Designing a minibinder for a bacterial DUF4276 family protein

The target is a bacterial protein of the DUF4276 family, or possibly one domain of it. The site consists of a strand near its N-terminus, a second stretch of strand and a loop containing tyrosines.

Target sequence: MTKKSFQELYTGFIFGEGKRDKNFLTALIDLEKFKYHTSKWTFNYSNSSGGSAETILEKCHKESSPYAYDLILCFIDLDKLKEDFPKTWGTKKIEFEKKYENIQIIWQIDNAEDEYKKVLGEIGGKHRLNQEAKKQVDKFINSDFWKRILTPIKNKEKNLDERKKG

The starting minibinder, 89 residues long: MKIKIKKQKIPPPKPNGKLGAIRMVSEEGEEVILQIHNVTQKQSKEISELAKKAFEEISLNEVVKLVLEVAKNLGLYVEIEANEKFKLQ

Predicted starting complex, target first:
Amino acid sequence: MTKKSFQELYTGFIFGEGKRDKNFLTALIDLEKFKYHTSKWTFNYSNSSGGSAETILEKCHKESSPYAYDLILCFIDLDKLKEDFPKTWGTKKIEFEKKYENIQIIWQIDNAEDEYKKVLGEIGGKHRLNQEAKKQVDKFINSDFWKRILTPIKNKEKNLDERKKG
Amino acid sequence: MKIKIKKQKIPPPKPNGKLGAIRMVSEEGEEVILQIHNVTQKQSKEISELAKKAFEEISLNEVVKLVLEVAKNLGLYVEIEANEKFKLQ
């Protein structure tokens, strides 16, 4: 027998550069250890079909703006920004963060595969690394990447909890 | 593990629409999350209170049907997520 429960949830939107990124993020956020910290939340997921950092942000904005999500997380490879703006990417990073202040951008350093390598090490080529990342998603628990995702969620949760009391 | 059961087609929500989400778990372990789009703060509070009171008295299946009927009458878009134990009608 399960204890009966009723809970109002905060709503988050998770936006990846591509479908592979979205699927990995879905698996990571569905981990029981992650859910332990996000029990007040439900998440919707989508992705771009690639493109520049600006294109990804425009699509994230377009897909999320009809709805009043409490939090919007958009995952973008930093190397993509460096490639587009080799001399000014630092300034451009701040400019995008300011232009899309309702979107919290999670910059992958310097791409999704590099984030996977930090946890799994060098495992063959990029294709195998992507396959192994999803299979071994449990190894990402408490990683720097995991913390970079969880921190904005918990910060927003705190602010939302405070507003309900006021 | 969670399976979307039903999605109502509704016109695109107005700008500044609110998204409300309610999670309910029955004693049998049925779990349902309802996401109600384009809801005002007042509508969200009223729907949540209605669902909460109903869930104390009737089955989860009946609560979900009640919320869907209210949402339909208000022209609201609803998404349903549920685990394997829950079957709508």
């Amino acid at each position: 027998m399960t204890k009966k429960s009723f809970q109002e949830l905060y709503t988050g939107f998770i936006f990846g550069e591509g479908k592979r990124d979205k699927n990995f993020l879905t698996a990571l956020i569905d981990l029981e250890k992650f859910k332990y910290h996000t029990s007040k939340w439900t998440f919707n997921y989508s992705n771009s079909s690639g493109g520049s950092a600006e294109t990804i942000l425009e699509k994230c904005h377009k897909e999320s703006s009809p709805y009043a999500y409490d939090l919007i997380l958009c995952f973008i490879d930093l190397d993509k920004l460096k490639e587009d703006f080799p001399k000014t990417w630092g300034t451009k990073k701040i400019e995008f963060e300011k232009k899309y202040e309702n979107i919290q951008i999670i910059w992958q350093i310097d791409n999704a595969e590099d984030e996977y390598k930090k946890v799994l090490g060098e495992i063959g080529g990029k294709h195998r690394l992507n396959q192994e990342a999803k299979k071994q998603v449990d190894k990402f628990i408490n990683s720097d990447f995991w913390k970079r995702i969880l921190t904005p969620i918990k910060n927003k949760e705190k602010n939302l909890d405070e507003r309900k009391k006021g | 593990m969670k399976i979307k059961i039903k999605k109502q087609k509704i016109p695109p929500p107005k700008p500044n629409g609110k998204l409300g989400a309610i999670r309910m778990v029955s004693e049998e372990g049925e779990e349902v999350i309802l996401q109600i789009h384009n809801v005002t703060q007042k509508q969200s509070k009223e729907i949540s209170e209605l669902a909460k009171k109903a869930f104390e008295e009737i089955s989860l299946n009946e609560v979900v049907k009640l919320v869907l009927e209210v949402a339909k009458n208000l022209g609201l878009y609803v998404e349903i997520e549920a685990n394997e134990k829950f079957k709508l009608q």

At the start, the binder's second strand pairs with the target's first, with Ala21, Arg23 and Val25 making backbone hydrogen bonds to target Leu9, Gln7 and Ser5 respectively. The binder's first helix helps cover target Phe6, while its Pro13, Leu19 and His37 meet the target loop from Pro66 to Tyr69. All structures and changes in binding described here are computed, and none has been measured.

1. F55S is predicted to hurt binding. Phe55, in the binder's first helix, rests against target Lys4 and Phe6. Serine keeps the Lys4 contact and the backbone hydrogen bond to it, but cannot reach Phe6, and binder Glu27 loses its backbone bond to target Thr2. New contacts form elsewhere with target Lys3 and Lys4, but apparently do not make up for the missing ring. Phe55 stays.

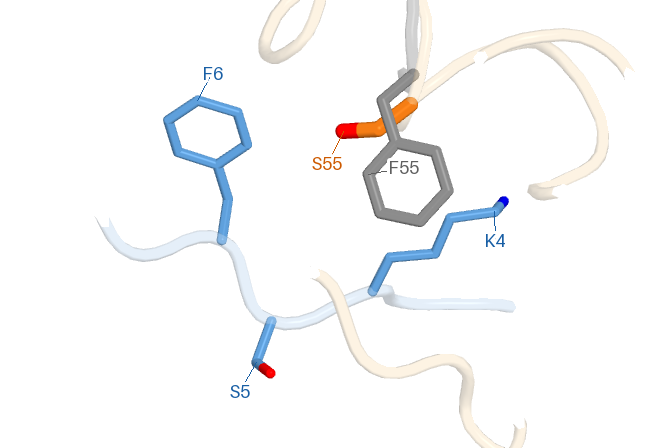
F55S beside target Lys4, Ser5 and Phe6, with the old side chain in gray, the new one in orange and target residues in blue. These views use one predicted model apiece and draw its polar contacts as dashes; the text goes by what most predictions agree on, which may be fewer bonds.

2. With L19A, predicted affinity improves over the best design so far. Leu19, on the binder's second strand, touches target Thr11 and Tyr69. Alanine gives up Tyr69, keeps Thr11 and gains a backbone hydrogen bond to target Ala68. Binder Ile22, Ile33 and Gln35 also pick up packing against target Glu8, Thr42 and Thr11 respectively. The smaller side chain probably lets the two surfaces settle closer, and Ala19 is carried forward.

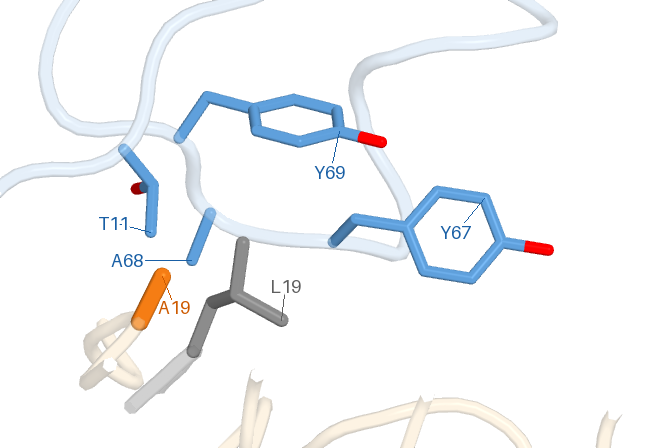
L19A with target Thr11, Tyr67, Ala68 and Tyr69.

3. For the K4Q variant, we'd expect binding on par with the best design so far. The binder's Lys4, on its first strand, only grazes target Asn44, and glutamine makes no lasting contact. The positive charge seems to contribute little at this edge of the interface. The replacement is not kept.

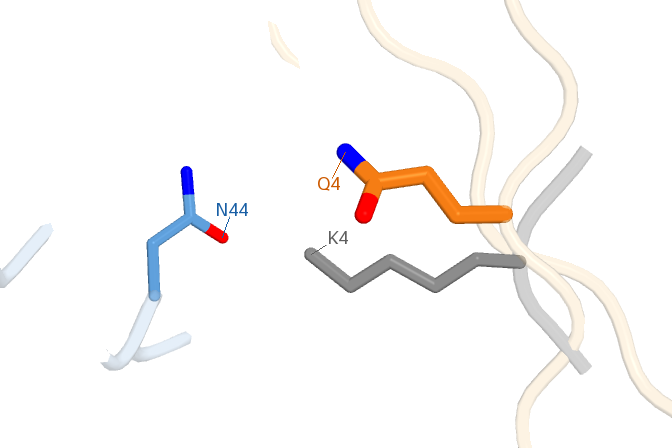
K4Q in the binder, near target Asn44.

4. Q35N+E56Q+Y77I hurts binding in the prediction. Gln35, on the binder's third strand, lies against target Thr11 and Thr42 and hydrogen-bonds to Asn44. Asparagine has the same amide on a shorter arm, and it loses that bond and only skims the threonines. Binder Ile77 still meets target Tyr67, and position 56 remains marginal. Binder Ile22 also loses target Glu8, and Arg23 a hydrogen bond to target Gln7. Lost reach at 35 is a plausible cause, though it is not isolated, and the variant is dropped.

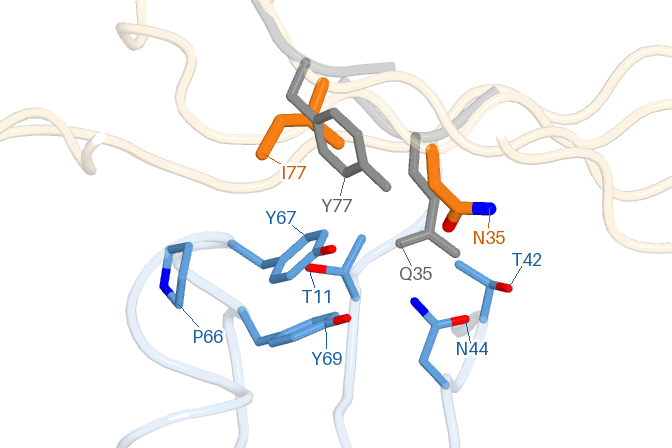
Q35N and Y77I with target Thr11, Thr42, Asn44, Pro66, Tyr67 and Tyr69.

5. With P13E+E27K+F55K, computed affinity falls below that of the best design so far. In the binder's loops, Glu13 loses most of proline's contact with target Pro66, and Lys27 loses the backbone bond to target Thr2. Binder Lys55 lies against target Ser5 instead of Lys4 and Phe6, and binder Ala51 leaves Phe6 too. A new contact between binder Pro15 and target Ser65 apparently compensates for little. Uncovering Phe6 echoes F55S, but any of the three replacements could contribute, and none is kept.

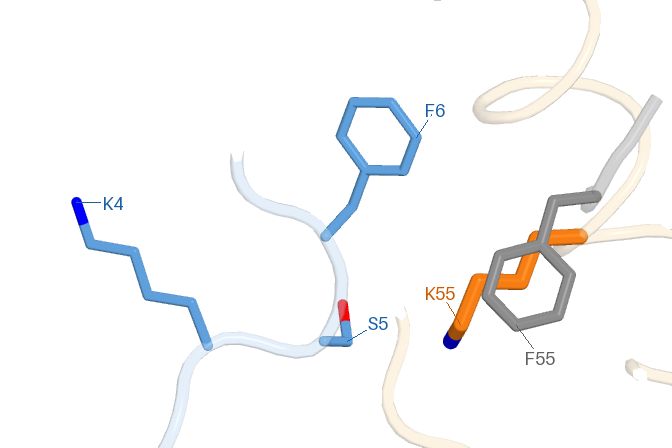
F55K with target Lys4, Ser5 and Phe6.

6. For M24S+S48E+K52G, we'd expect far weaker binding than for the best design so far. No reliable pose emerges, so only the old contacts can guide us. Binder Met24 and Lys52 both cover target Phe6, and Ser48 hydrogen-bonds to target Glu8. The variant plausibly strips cover from the ring, sets one carboxylate against another and loosens the first helix with a glycine. These effects cannot be separated, and the variant is discarded.

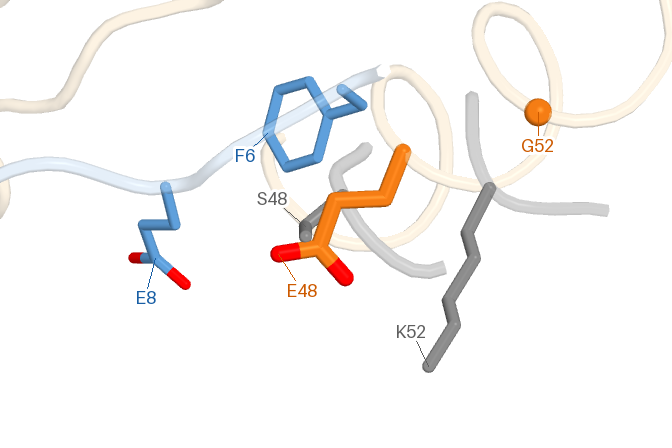
S48E and K52G with target Phe6 and Glu8.

7. P13A+A19L+K72E is modelled as hurting binding. Binder Ala13 still touches target Pro66, and position 72, in the second helix, has no stable contact either way. Leu19 regains target Tyr69 but loses the backbone bond to Ala68, and the packing that binder Ile22, Ile33 and Gln35 gained with L19A disappears. This reversal of variant 2 makes leucine the likeliest cause. Ala19 stays, and the other replacements go too.

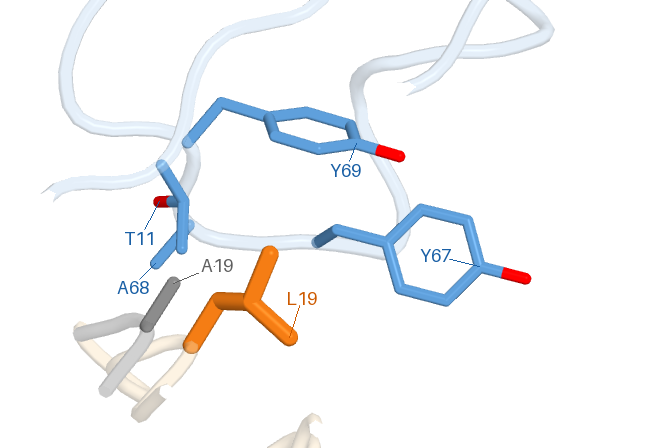
A19L with target Thr11, Tyr67, Ala68 and Tyr69.

8. With K18M+V25N+Q35H, predicted affinity drops far below that of the best design so far. Binder Asn25 keeps the backbone pairing with target Ser5 and even adds a hydrogen bond to it. But His35 loses target Thr11 and Asn44 and hardly reaches Thr42, while Met18 loses a faint contact with target Ala68. Binder Glu27, His37 and Glu79 also let go of target Thr2, Tyr69 and Asn44 respectively. A rigid ring may be a poor substitute for the flexible Gln35, although the replacements are not separated. None is kept.

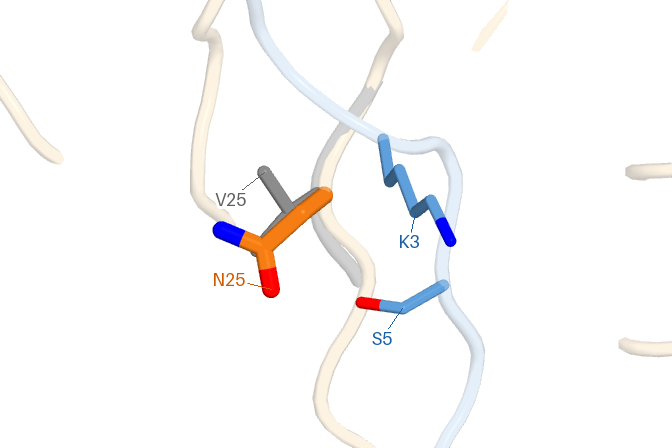
V25N with target Lys3 and Ser5, the old binder overlaid on the new pose.

9. The A19H+I22Q+V25Q variant is expected to bind more weakly than the best design so far. Like leucine, binder His19 reaches target Tyr69 and lacks the backbone bond to Ala68. On the same strand, Gln22 keeps target Phe6 but loses Glu8, and Gln25 preserves the pairing with target Ser5. Binder Gln35 and His37 lose target Thr11 and Tyr69 respectively, while binder Lys2 gains a salt bridge to target Asp30. Bulk at 19 again looks unhelpful, though the glutamines may share the cost. The variant is set aside.

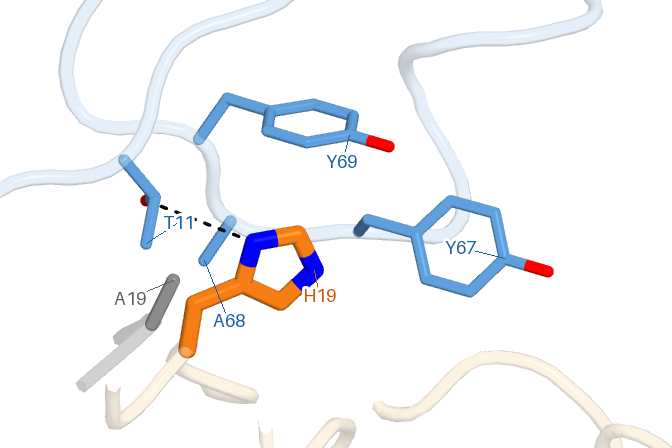
A19H with target Thr11, Tyr67, Ala68 and Tyr69.

10. G17D+I22L+V25I is predicted to help binding. The direct contacts hardly change: binder Leu22 lies on target Phe6 and Glu8, Ile25 pairs with target Ser5, and Asp17, in a loop, only brushes target Ala68. The gain appears at binder Asn38, which now hydrogen-bonds to the backbone of target Pro66 and Ala68. The replacements may adjust how the binder sits against that loop, but none can be credited alone. All three are carried forward.

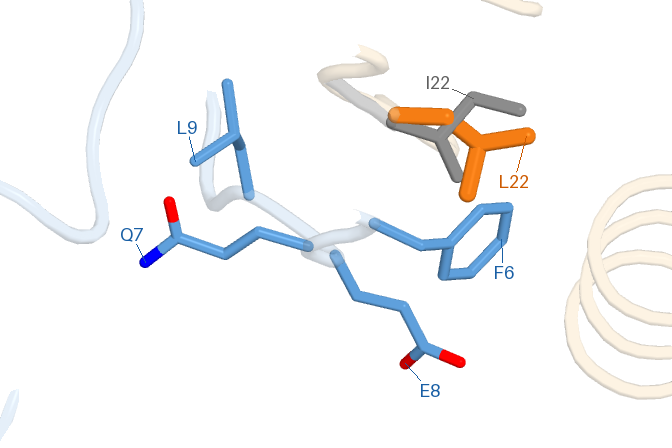
I22L with target Phe6, Gln7, Glu8 and Leu9.

11. With D17E+R23G+S26I, modelled affinity is greatly diminished from the best design so far, and the pose shifts. Binder Arg23 pairs with target Gln7, lies across Leu9 and hydrogen-bonds to Gln7 and the Ser39 backbone. Glycine retains only glancing contacts, while binder Glu17 and Ile26 scarcely touch the target. The bonds from binder Glu27 and Asn38 also go. Glycine offers no side chain and tends to destabilize strands, so it is the main suspect. The variant is not kept.

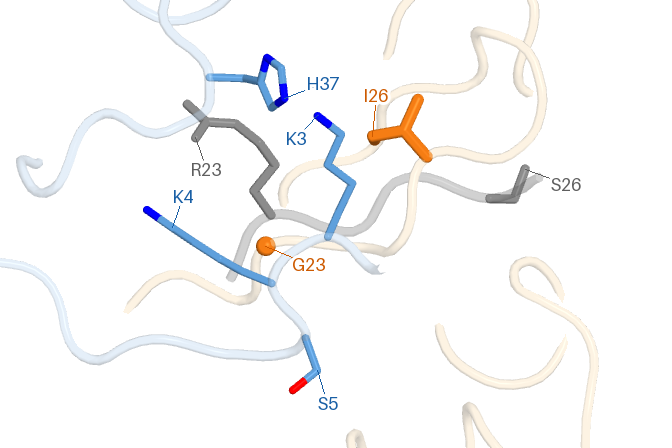
R23G and S26I with target Lys3, Lys4, Ser5 and His37, the old binder overlaid on the new pose.

12. For D17A+A21M+R23Q, we'd expect much weaker binding than for the best design so far, in a different pose. Binder Met21 pairs with target Gln7, where alanine paired with Leu9, and Gln23 moves to target Lys4. Binder Ala17 has no lasting contact. The strand seems to have slipped out of register, perhaps because methionine does not fit where alanine sat against target Leu9. That cause is not isolated, and the variant is dropped.

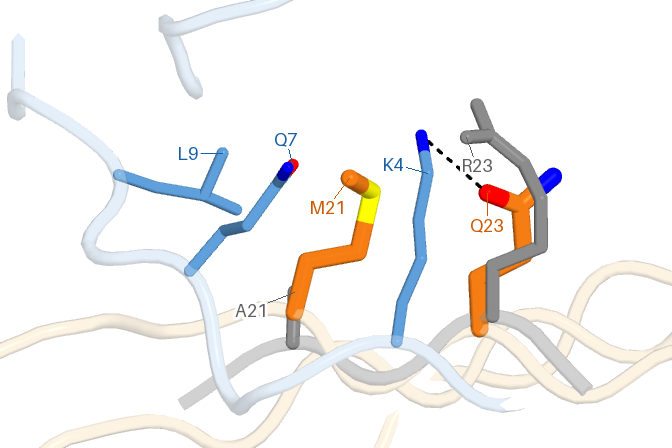
R23Q and A21M with target Lys4, Gln7 and Leu9, the old binder overlaid on the new pose.

13. D17G+R23Q+E27D hurts binding in the model. Here binder Gln23 keeps the backbone pairing with target Gln7 and the Leu9 contact, so glutamine need not disturb the register, though arginine's other hydrogen bonds go. Binder Asp27 bonds to the backbone of target Lys4 instead of Thr2. Gly17 remains marginal, and binder Asn38 loses its bond to target Ala68. The cost could lie with any of the replacements, and none is kept.

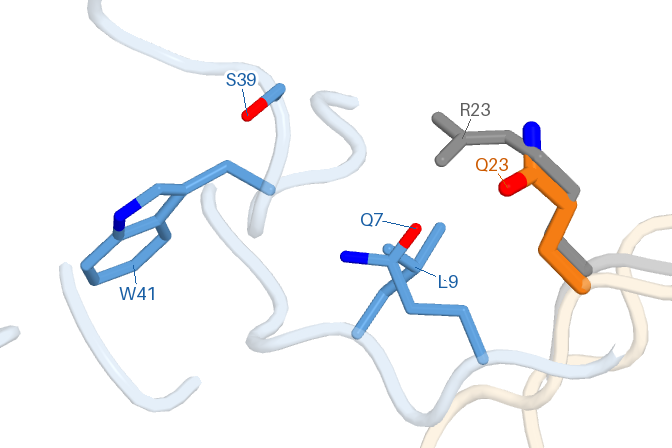
R23Q with target Gln7, Leu9, Ser39 and Trp41.

14. With P15A+D17G+H37F, predicted affinity is far lower than for the best design so far. Phe37, on the binder's third strand, meets target Tyr67 and Tyr69 as histidine does, and loop positions 15 and 17 make little or no contact. Binder Asn38 again loses its bond to target Ala68. Histidine's polar ring may matter, but the contacts do not explain so large a drop. The variant is discarded.

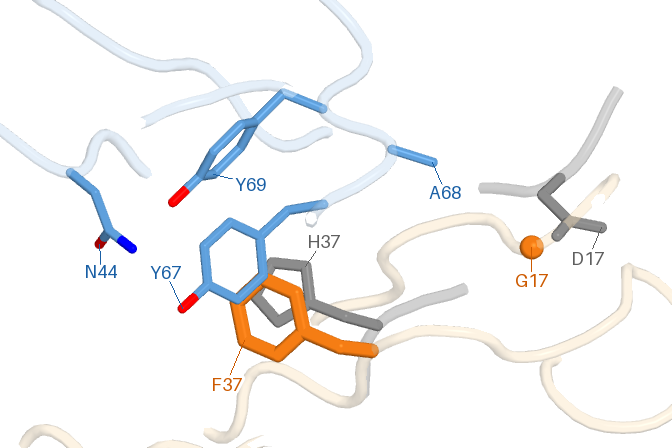
H37F and D17G with target Asn44, Tyr67, Ala68 and Tyr69.

15. For P15A alone, we'd expect binding to match the best design so far. Neither proline nor alanine holds a contact with the target from this binder loop position. That suggests the drop in variant 14 comes from D17G, H37F or the combination. Pro15 is retained.

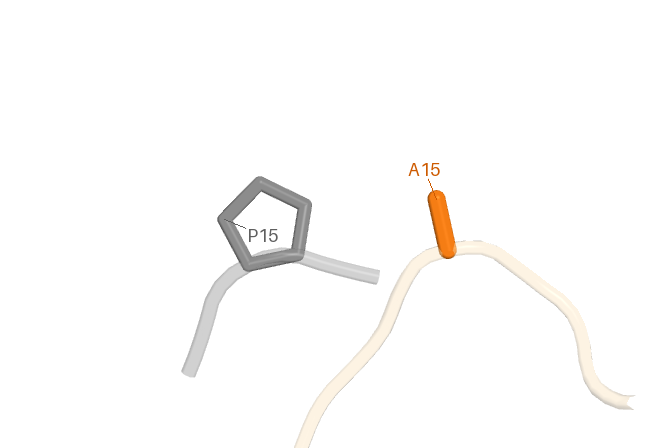
P15A, with the old binder overlaid on the new pose and no target residue near enough to draw.

16. A19L+A51N+Y77N is computed to hurt binding. Binder Leu19 once more trades the backbone bond to target Ala68 for contact with Tyr69. Asn51 still touches target Phe6, but Asn77, on the fourth strand, no longer reaches target Tyr67. Binder His37 loses target Tyr69, and Asn38 its bonds to the target loop. The hold on that loop seems to loosen from several sides, and the variant is not kept.

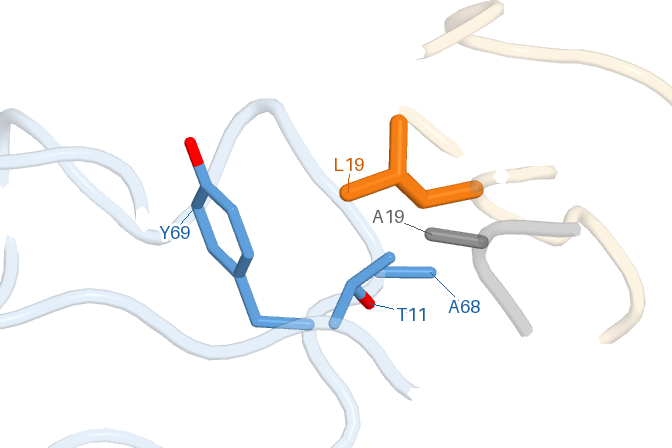
A19L with target Thr11, Ala68 and Tyr69.

17. With D17V, predicted affinity is lower than for the best design so far. Valine, like aspartate, only grazes target Ala68, yet binder Asn38 loses its bonds to the backbone of target Pro66 and Ala68. This single replacement suggests that position 17 acts indirectly, perhaps because aspartate supports a loop shape that the branched, nonpolar valine does not. Asp17 stays.

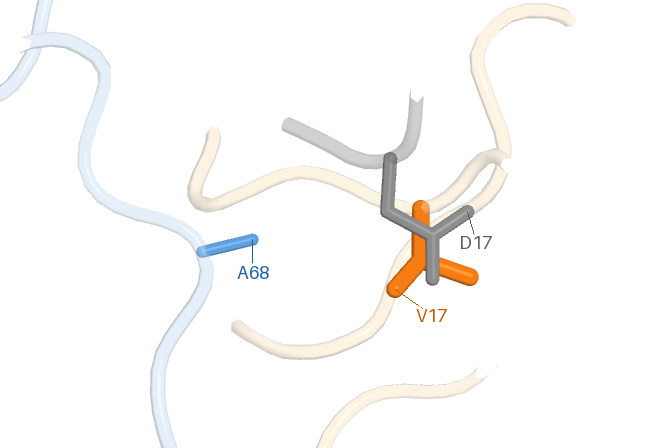
D17V beside target Ala68.

18. For R23Y, we'd expect binding about equal to that of the best design so far. Binder Tyr23 keeps the backbone pairing with target Gln7 and lies against Gln7 and Leu9. Arginine's additional hydrogen bonds to target Gln7 and Ser39 vanish, as does the contact between binder Leu22 and target Glu8. The broad ring may compensate through packing, so a positive charge does not appear essential here. Arg23 is retained.

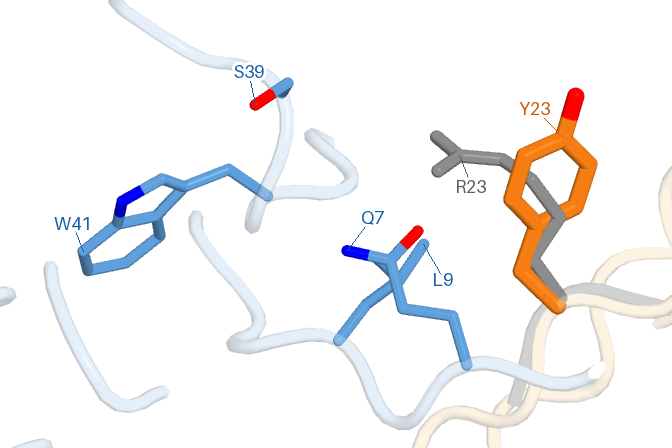
R23Y with target Gln7, Leu9, Ser39 and Trp41.

The best design overall is variant 10, which differs from the start by G17D+L19A+I22L+V25I. It is predicted to bind better than the starting design, and its interface is modelled with confidence.

Final sequence: MKIKIKKQKIPPPKPNDKAGALRMISEEGEEVILQIHNVTQKQSKEISELAKKAFEEISLNEVVKLVLEVAKNLGLYVEIEANEKFKLQ

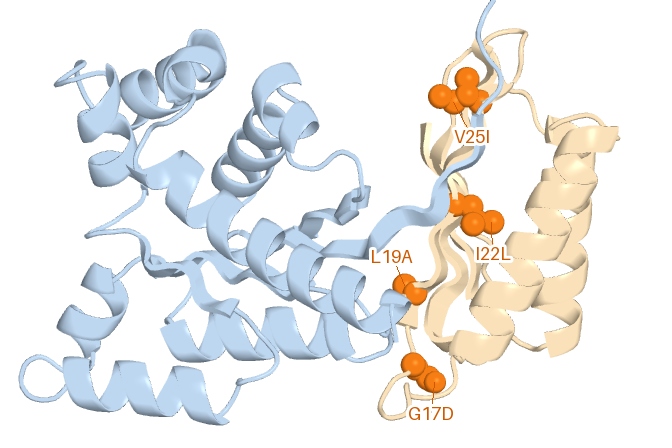
The whole final complex, with the target in pale blue, the binder in pale orange and side chains that differ from the start as orange spheres.

For this target, the predictions favor a binder strand paired in register with target Ser5, Gln7 and Leu9. Along it, they favor alanine at 19, where the backbone can then reach target Ala68, and a large side chain such as arginine or tyrosine at 23 to cover target Leu9. Alanine at 21 and aliphatic residues at 22 and 25 also fit, although those positions were changed only in combinations.

Target Phe6 appears to want cover from binder Leu22, Met24, Ala51, Lys52 and the aromatic Phe55, with a small hydrogen-bonding Ser48 beside target Glu8. At the other end, the favored arrangement has binder Gln35 reaching target Thr11, Thr42 and Asn44, with His37 and Tyr77 against the tyrosine loop. Binder Asn38 bonds to that loop's backbone, apparently helped by Asp17, while binder positions 4 and 15 tolerate the replacements tried.

The predictions argue against bulk at 19, serine at 55 and valine at 17. On the less certain evidence of combined replacements, they also discourage methionine at 21, glycine in the pairing strand or first helix, an acid facing target Glu8, asparagine or histidine at 35, and phenylalanine at 37.